The target was bacterial holo-[acyl-carrier-protein] synthase.

Target sequence: MRRVCYNNTIMTVKGIGIDIAETKRFFPFSKDRENRFLVSNFSKGELDYCFSFHDPTEHLAGTFAAKEAVVKAIGNQKLLQSTIEIRREKSGMPSVWIANKKQKSIFISISHTKDIATSIAIQQK

Starting minibinder: SRREELYRRYDRYFAGARGLSNEELERRLERLVSSLDPEALEVLFEYILDRMEEDKRFKSRFQSGRLFFVVADIYELIRRARR

Folding the sequences together gives this model.
């Protein structure tokens, strides 16, 4: 769907992605921030954010789901989720960065429970 | 050493897996993992990480989707064995 008109506002959606991740699959890393596999998949900033919580597990899963959702929304099969960085403001509002450049046209929402993390990504314009 | 022997075995294993889809490799790895003792699991984990650092195509396979979680599961098994 390339364009949508709603209340006289034109919104162009180029792509949509969704991902769901089981939080338990990230539990092994919850006490091993320096794990080689973990640091190869998440940026320092992502890990600093996730490990600022008592239990980082849900936040690791949410961050992973967000990166997968962005890959799906962009639809470029050469794009690796590991090259996407999800940054959080003080409020926890997420933003998408690729190659250290903020992606102003990509919006994400992340939600998680004890058991499940999910994210939706929308690429506009 | 046993570590050197395991690395040579994993070299052969992953060379034979180059043409497999990620789904096929996932199933093969699950069978391999179920057959390994704790030392061999630790070496496998280290082998995968070393290969990810050396080979971008190998890295991309193991940072996405189902294969990401295969590696996570290997690490959980290692953690349980260390207790």
């Amino acid at each position: 769907m390339r364009r949508v008109c709603y209340n006289n506002t034109i919104m162009t959606v180029k792509g949509i992605g969704i991902d769901i991740a089981e939080t338990k699959r990230f539990f092994p890393f919850s006490k091993d921030r320096e794990n080689r596999f973990l640091v190869s998949n998440f940026s320092k900033g992502e890990l600093d954010y996730c490990f600022s919580f008592h239990d980082p597990t849900e936040h690791l899963a949410g961050t992973f789901a967000a990166k997968e959702a962005v890959v799906k929304a962009i639809g470029n099969q050469k794009l690796l989720q590991s090259t996407i960085e999800i940054r959080r403001e003080k409020s926890g509002m997420p933003s998408v960065w690729i190659a250290n450049k903020k992606q102003k046209s990509i919006f994400i929402s992340i939600s998680h429970t004890k058991d499940i993390a999910t994210s939706i990504a929308i690429q506009q314009k | 050493s046993r570590r050197e022997e395991l690395y040579r075995r994993y070299d052969r294993y992953f060379a034979g897996a180059r043409g497999l889809s990620n789904e096929e490799l996932e199933r093969r790895l699950e069978r391999l993992v179920s057959s390994l003792d704790p030392e061999a699991l630790e070496v496998l984990f280290e082998y995968i990480l070393d290969r990810m650092e050396e080979d971008k195509r190998f890295k991309s396979r193991f940072q996405s989707g189902r294969l990401f979680f295969v590696v996570a599961d290997i690490y959980e098994l290692i953690r349980r064995a260390r207790r």

All structures and effects on binding are a prediction model's estimates, and none was measured.

The first swap was S60→R, at a binder serine that only grazed target L80. It left the design a stronger predicted binder and became the parent. The arginine lay against target K78 and L80, and binder K59 also reached L80. The longer side chain probably covered a loop that serine could hardly reach.

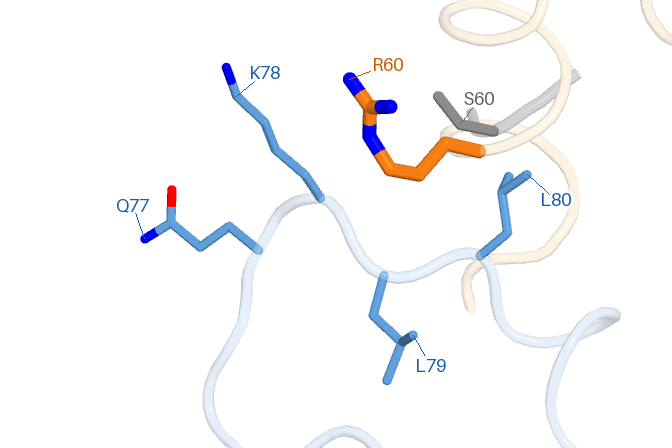
S60→R beside target K78 and L80, with the old side chain gray, the new one orange and target residues blue. Throughout, dashed lines are the polar contacts of just the one model drawn; a bond that most other predictions lack is treated as absent in the text.

L49→F replaced a binder leucine resting on target R36 and F37. The substitution sharply reduced predicted affinity and was dropped. The phenylalanine added target S40, but the pose shifted: binder F45 and M52 left target F37, and binder Q63 lost a hydrogen bond to the target S82 backbone. The ring was probably too bulky here.

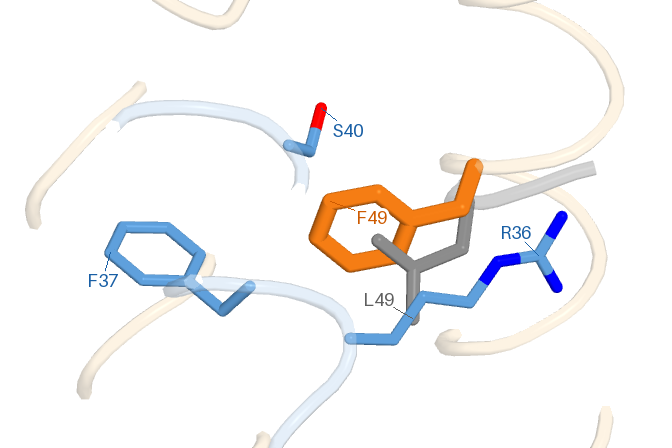
L49→F with target R36, F37 and S40.

S64→R changed a binder loop serine that brushed target E68. Predicted binding was improved, and this variant became the parent. The arginine lay along target E68 and V71 and formed a salt bridge with E68, so both reach and positive charge probably helped.

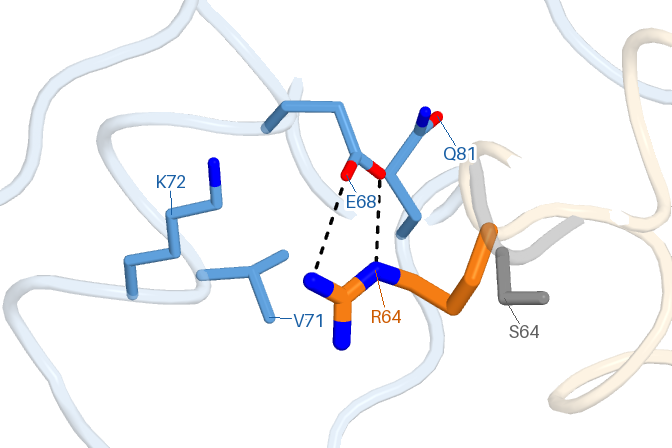
S64→R with target E68, V71, K72 and Q81.

F69→Y added a hydroxyl to a binder ring that sat against target R25, F26 and F64. Per the model, binding moved neither up nor down to any real extent, and the parent stayed. Tyrosine kept the same partners, suggesting that the ring did the work and the hydroxyl was merely tolerated.

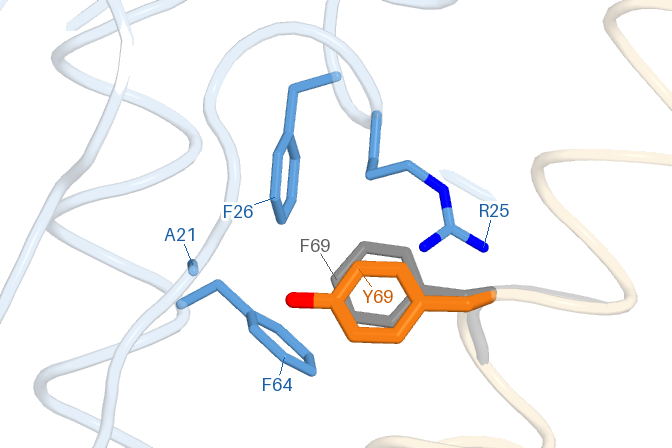
F69→Y with target R25, F26 and F64.

F68→V shrank a binder side chain nestled among target F26, F37, N41, F42 and F64. The variant was predicted to bind far less strongly than the parent and was discarded. The model could not place it reliably. Valine was presumably too small to fill this aromatic pocket.

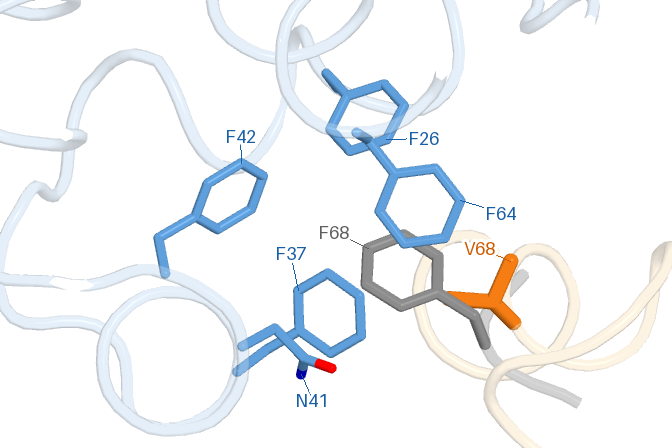
F68→V with target F26, F37, N41, F42 and F64.

F45→L/K59→R/A72→S altered binder residues touching target F37, L80 and F29, respectively. The swaps left an about equally good predicted binder and were not kept. L45 had no lasting contact, R59 only skimmed L80, and S72 still met F29. Binder Y75 gained target F37 but lost its hydrogen bond to target D32, while binder E76 and R79 left target P28, R79 moving to target F27. Either these contacts mattered little, or gains offset losses.

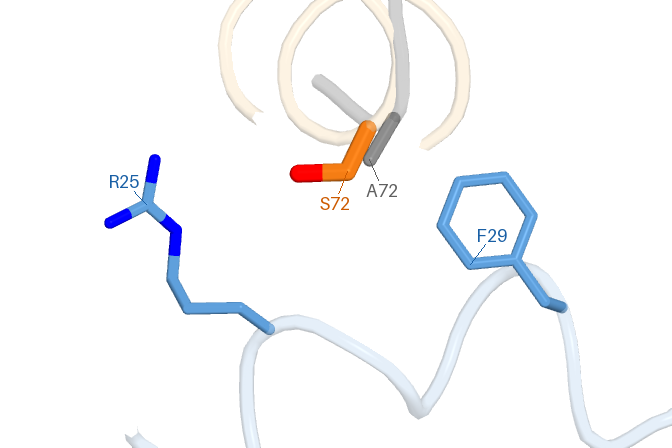
A72→S with target R25 and F29.

Q63→M removed a binder glutamine that touched target N41 and hydrogen-bonded to target S40, Q81 and S82, largely through their backbone. The substitution greatly reduced modelled affinity, and the parent stood. Methionine lay against N41, Q81 and S82 without those bonds. Similar length evidently could not replace an amide that both donates and accepts hydrogen bonds.

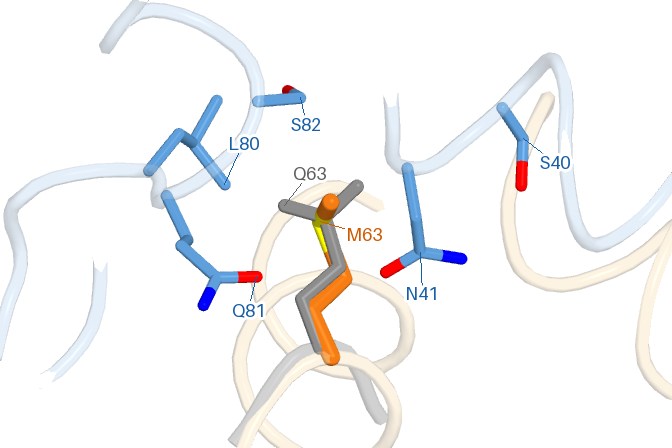
Q63→M with target S40, N41, Q81 and S82.

In F45→S/F68→Y/F69→L, binder F45 had touched target F37, F68 had filled the aromatic pocket, and F69 had met target R25, F26 and F64. Predicted binding was severely impaired, and the set was dropped. S45 made no stable contact, Y68 traded target F26 and F42 for F29, and L69 lost F64 while gaining a backbone hydrogen bond to R25. Binder Q63 and Y75 lost their bonds to target S40 and D32. Disturbed aromatic packing was a plausible cause, though no single swap could be blamed.

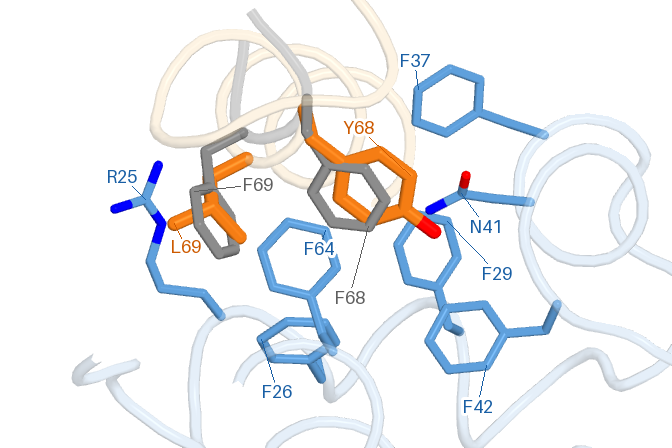
F68→Y/F69→L with target R25, F26, F29, F37, F42 and F64.

R60→L/F69→Y/A72→I changed the binder arginine on target K78 and L80, which also bonded to the K78 backbone, the ring on target R25, F26 and F64, and the alanine against target F29. Computed binding fell steeply, so the parent remained. No dependable pose emerged. Since F69→Y alone had been neutral, suspicion fell on losing the arginine, crowding F29 with a branched side chain, or both.

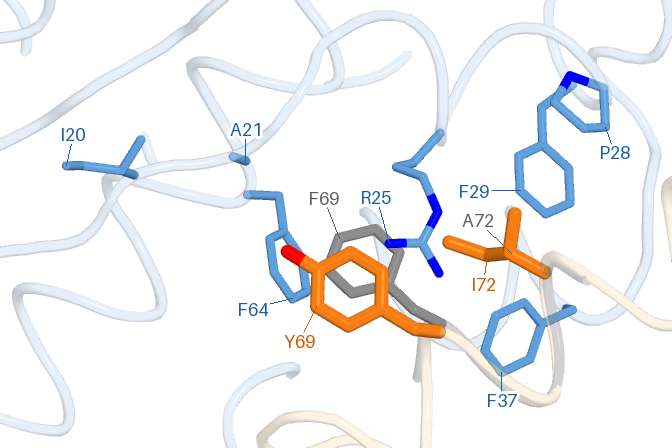
F69→Y/A72→I laid onto the parent's pose, with target R25, F29, F37 and F64.

In E53→G/G65→L/E76→D, binder E53 had formed a salt bridge with target R36, G65 had lightly touched target F64 and E68, and E76 had rested on target P28. The variant was predicted to bind much more weakly and was set aside. Its placement was uncertain. A lost salt bridge, a helix loosened by glycine or a leucine crowding position 65 could each have contributed.

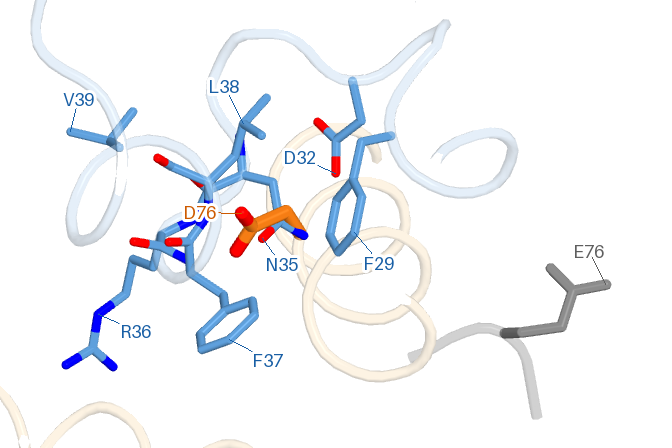
E76→D laid onto the parent's pose, with target F29, D32, N35 and R36.

Q63→E/R64→S/F69→Y changed the binder glutamine bonded to target S40, Q81 and S82, the arginine paired with target E68, and the ring on target R25, F26 and F64. This left a far weaker predicted binder, which was not kept. E63 bonded to Q81 and S82 but not S40, S64 scarcely reached E68, and Y69 lost F64. Undoing the earlier gain at 64 probably cost something, and glutamate's inability to donate side-chain hydrogen bonds may have added to it.

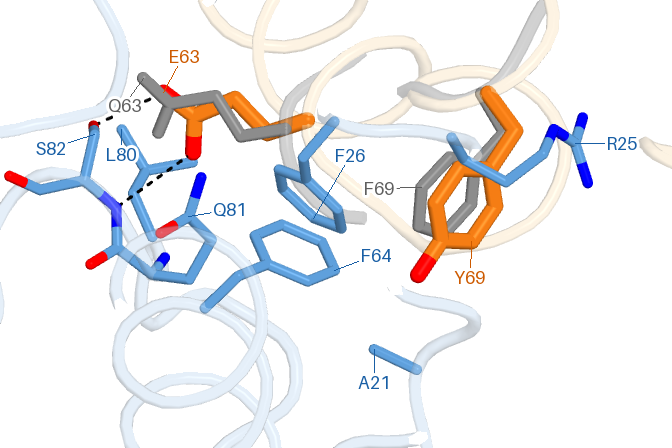
Q63→E/F69→Y with target R25, F26, F64, Q81 and S82.

F69→Y/E76→G/R79→V combined the swap at the binder ring on target R25, F26 and F64 with changes to two residues lying against target P28. The substitutions enhanced predicted affinity, and the variant became the parent. Y69 kept its partners, G76 and V79 only grazed P28, and binder R64 gained target Q81. The earlier neutral result for F69→Y pointed toward the other swaps or the combination, but the contacts did not clearly explain the gain.

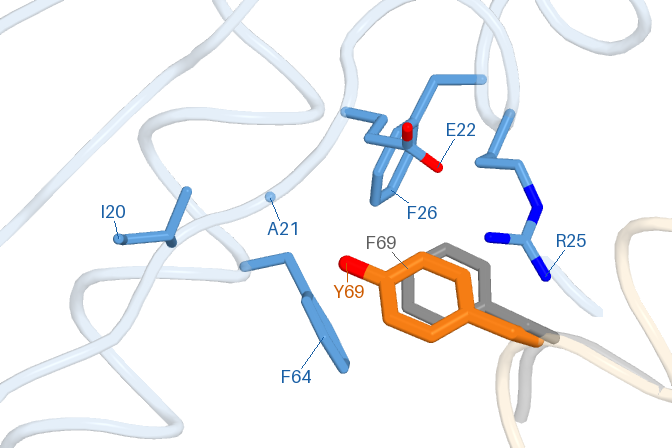
F69→Y with target R25, F26 and F64.

In K56→Q/R64→Y/G76→Y, binder K56 had leaned on target L80, R64 had engaged target E68, V71 and Q81, and G76 had brushed target P28. Modelled binding was heavily impaired, and the parent was retained. Q56 nearly left L80, and binder K59 lost it too. Y64 kept only V71, while Y76 settled against P28. That added packing apparently could not repay the lost salt bridge and thinner cover of L80.

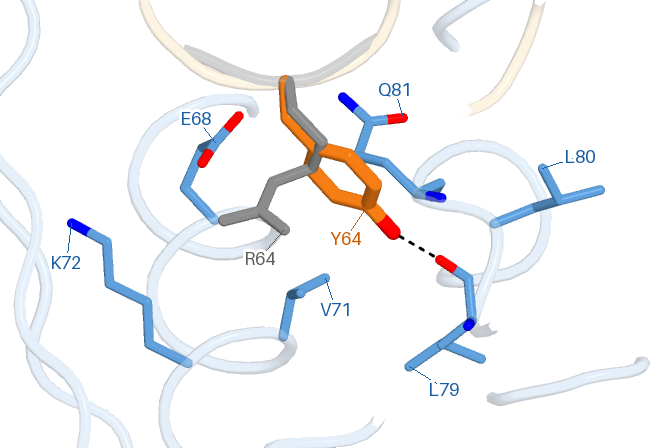
R64→Y with target E68, V71, L80 and Q81.

R64→Y was then made alone, again replacing the binder's partner for target E68, V71 and Q81. Per the model, binding moved downward, and the swap was dropped. Tyrosine kept V71 and Q81 and bonded to the backbone of target L79 and Q81, but lost E68, which suggested that the charge pair was worth more. The decline was smaller than in the preceding variant, so the swaps at 56 or 76 had probably also hurt.

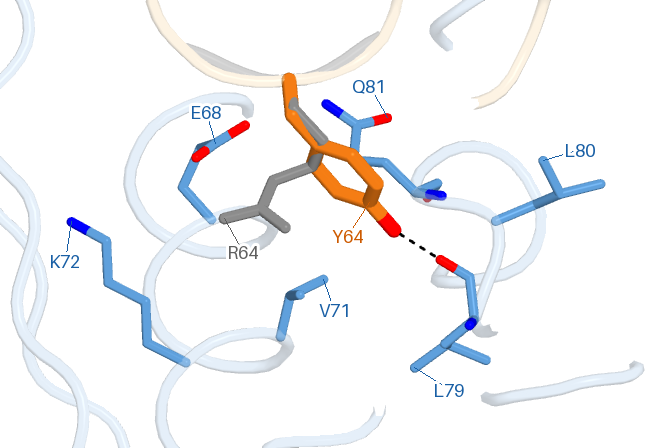
R64→Y with target E68, V71, L79 and Q81.

K56→Y/Y69→W/A72→F put larger aromatics at binder sites touching target L80, the R25, F26 and F64 patch, and F29, respectively. The variant was predicted to bind far less strongly and was discarded. Y56 bonded to the target K78 backbone, W69 added target A21, and F72 spread onto target R25, F26 and F37. However, binder M52 left F37, and binder Q63 lost bonds to target S40 and Q81 while gaining one to N41. The extra bulk may have pushed the binder out of its fit.

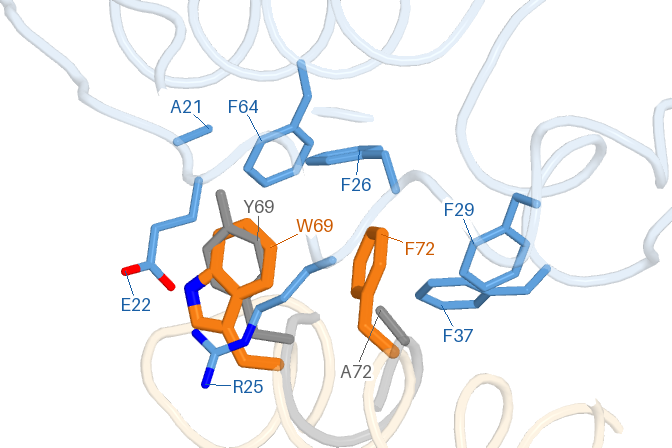
Y69→W/A72→F with target A21, R25, F26, F29, F37 and F64.

Q63→N/Y69→A/Y75→P changed the binder glutamine bonded to target S40, Q81 and S82, the ring on target R25, F26 and F64, and a tyrosine that touched target P28, F29 and N35 and bonded to D32. The result was a much weaker predicted binder, and the parent stayed. The model found no trustworthy pose. A shortened amide, two missing rings and a proline within a helix were all plausible causes.

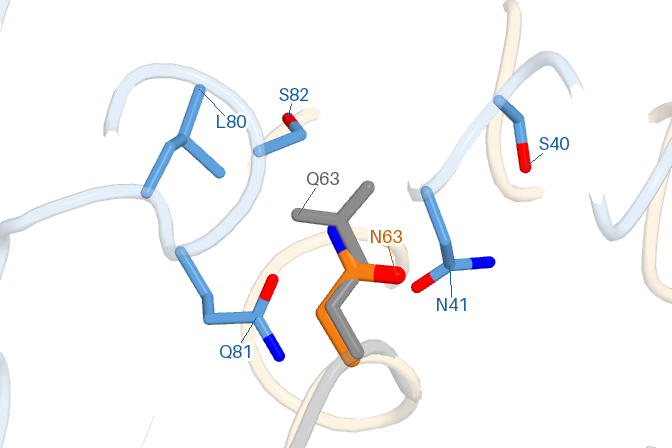
Q63→N laid onto the parent's pose, with target S40, N41, Q81 and S82.

The best design carried S60→R/S64→R/F69→Y/E76→G/R79→V. It was predicted to bind far better than the start, with a confidently modelled interface.

Final sequence: SRREELYRRYDRYFAGARGLSNEELERRLERLVSSLDPEALEVLFEYILDRMEEDKRFKRRFQRGRLFYVVADIYGLIVRARR

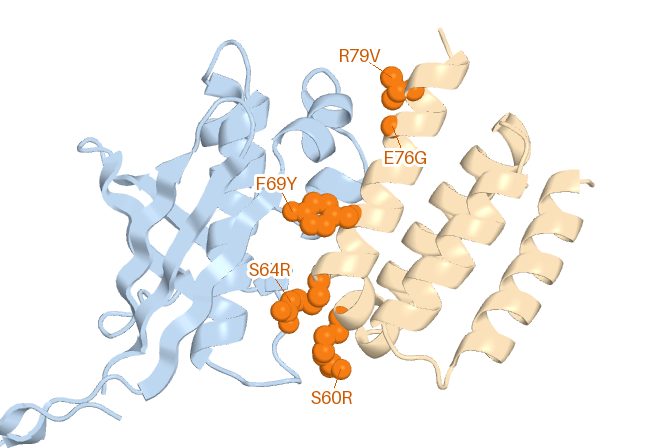
The final complex, with the target pale blue, the binder pale orange and side chains that differ from the start as orange spheres.

The predictions favored a close aromatic fit on the target's phenylalanine-rich face: binder F68 among target F26, F37 and F64, with F or Y at binder 69. Beside these, they favored leucine at binder 49 against target F37 and glutamine at 63 for hydrogen bonds to target S40, Q81 and S82. Arginine suited both binder 60, covering target K78 and L80, and 64, pairing with target E68.

The best design also kept binder D50 and E53 paired with target R36, D73 with target R25, and a small A72 and aromatic Y75 against target F29, though none was tested alone. Long charged side chains at binder 76 and 79 appeared dispensable.

The predictions argued against shrinking binder F68, putting a ring at 49, removing the amide at 63 or giving up the charge at 64. Bulk at 72 was also suspect, though seen only alongside other swaps. Added contacts did not appear to pay when they displaced existing ones.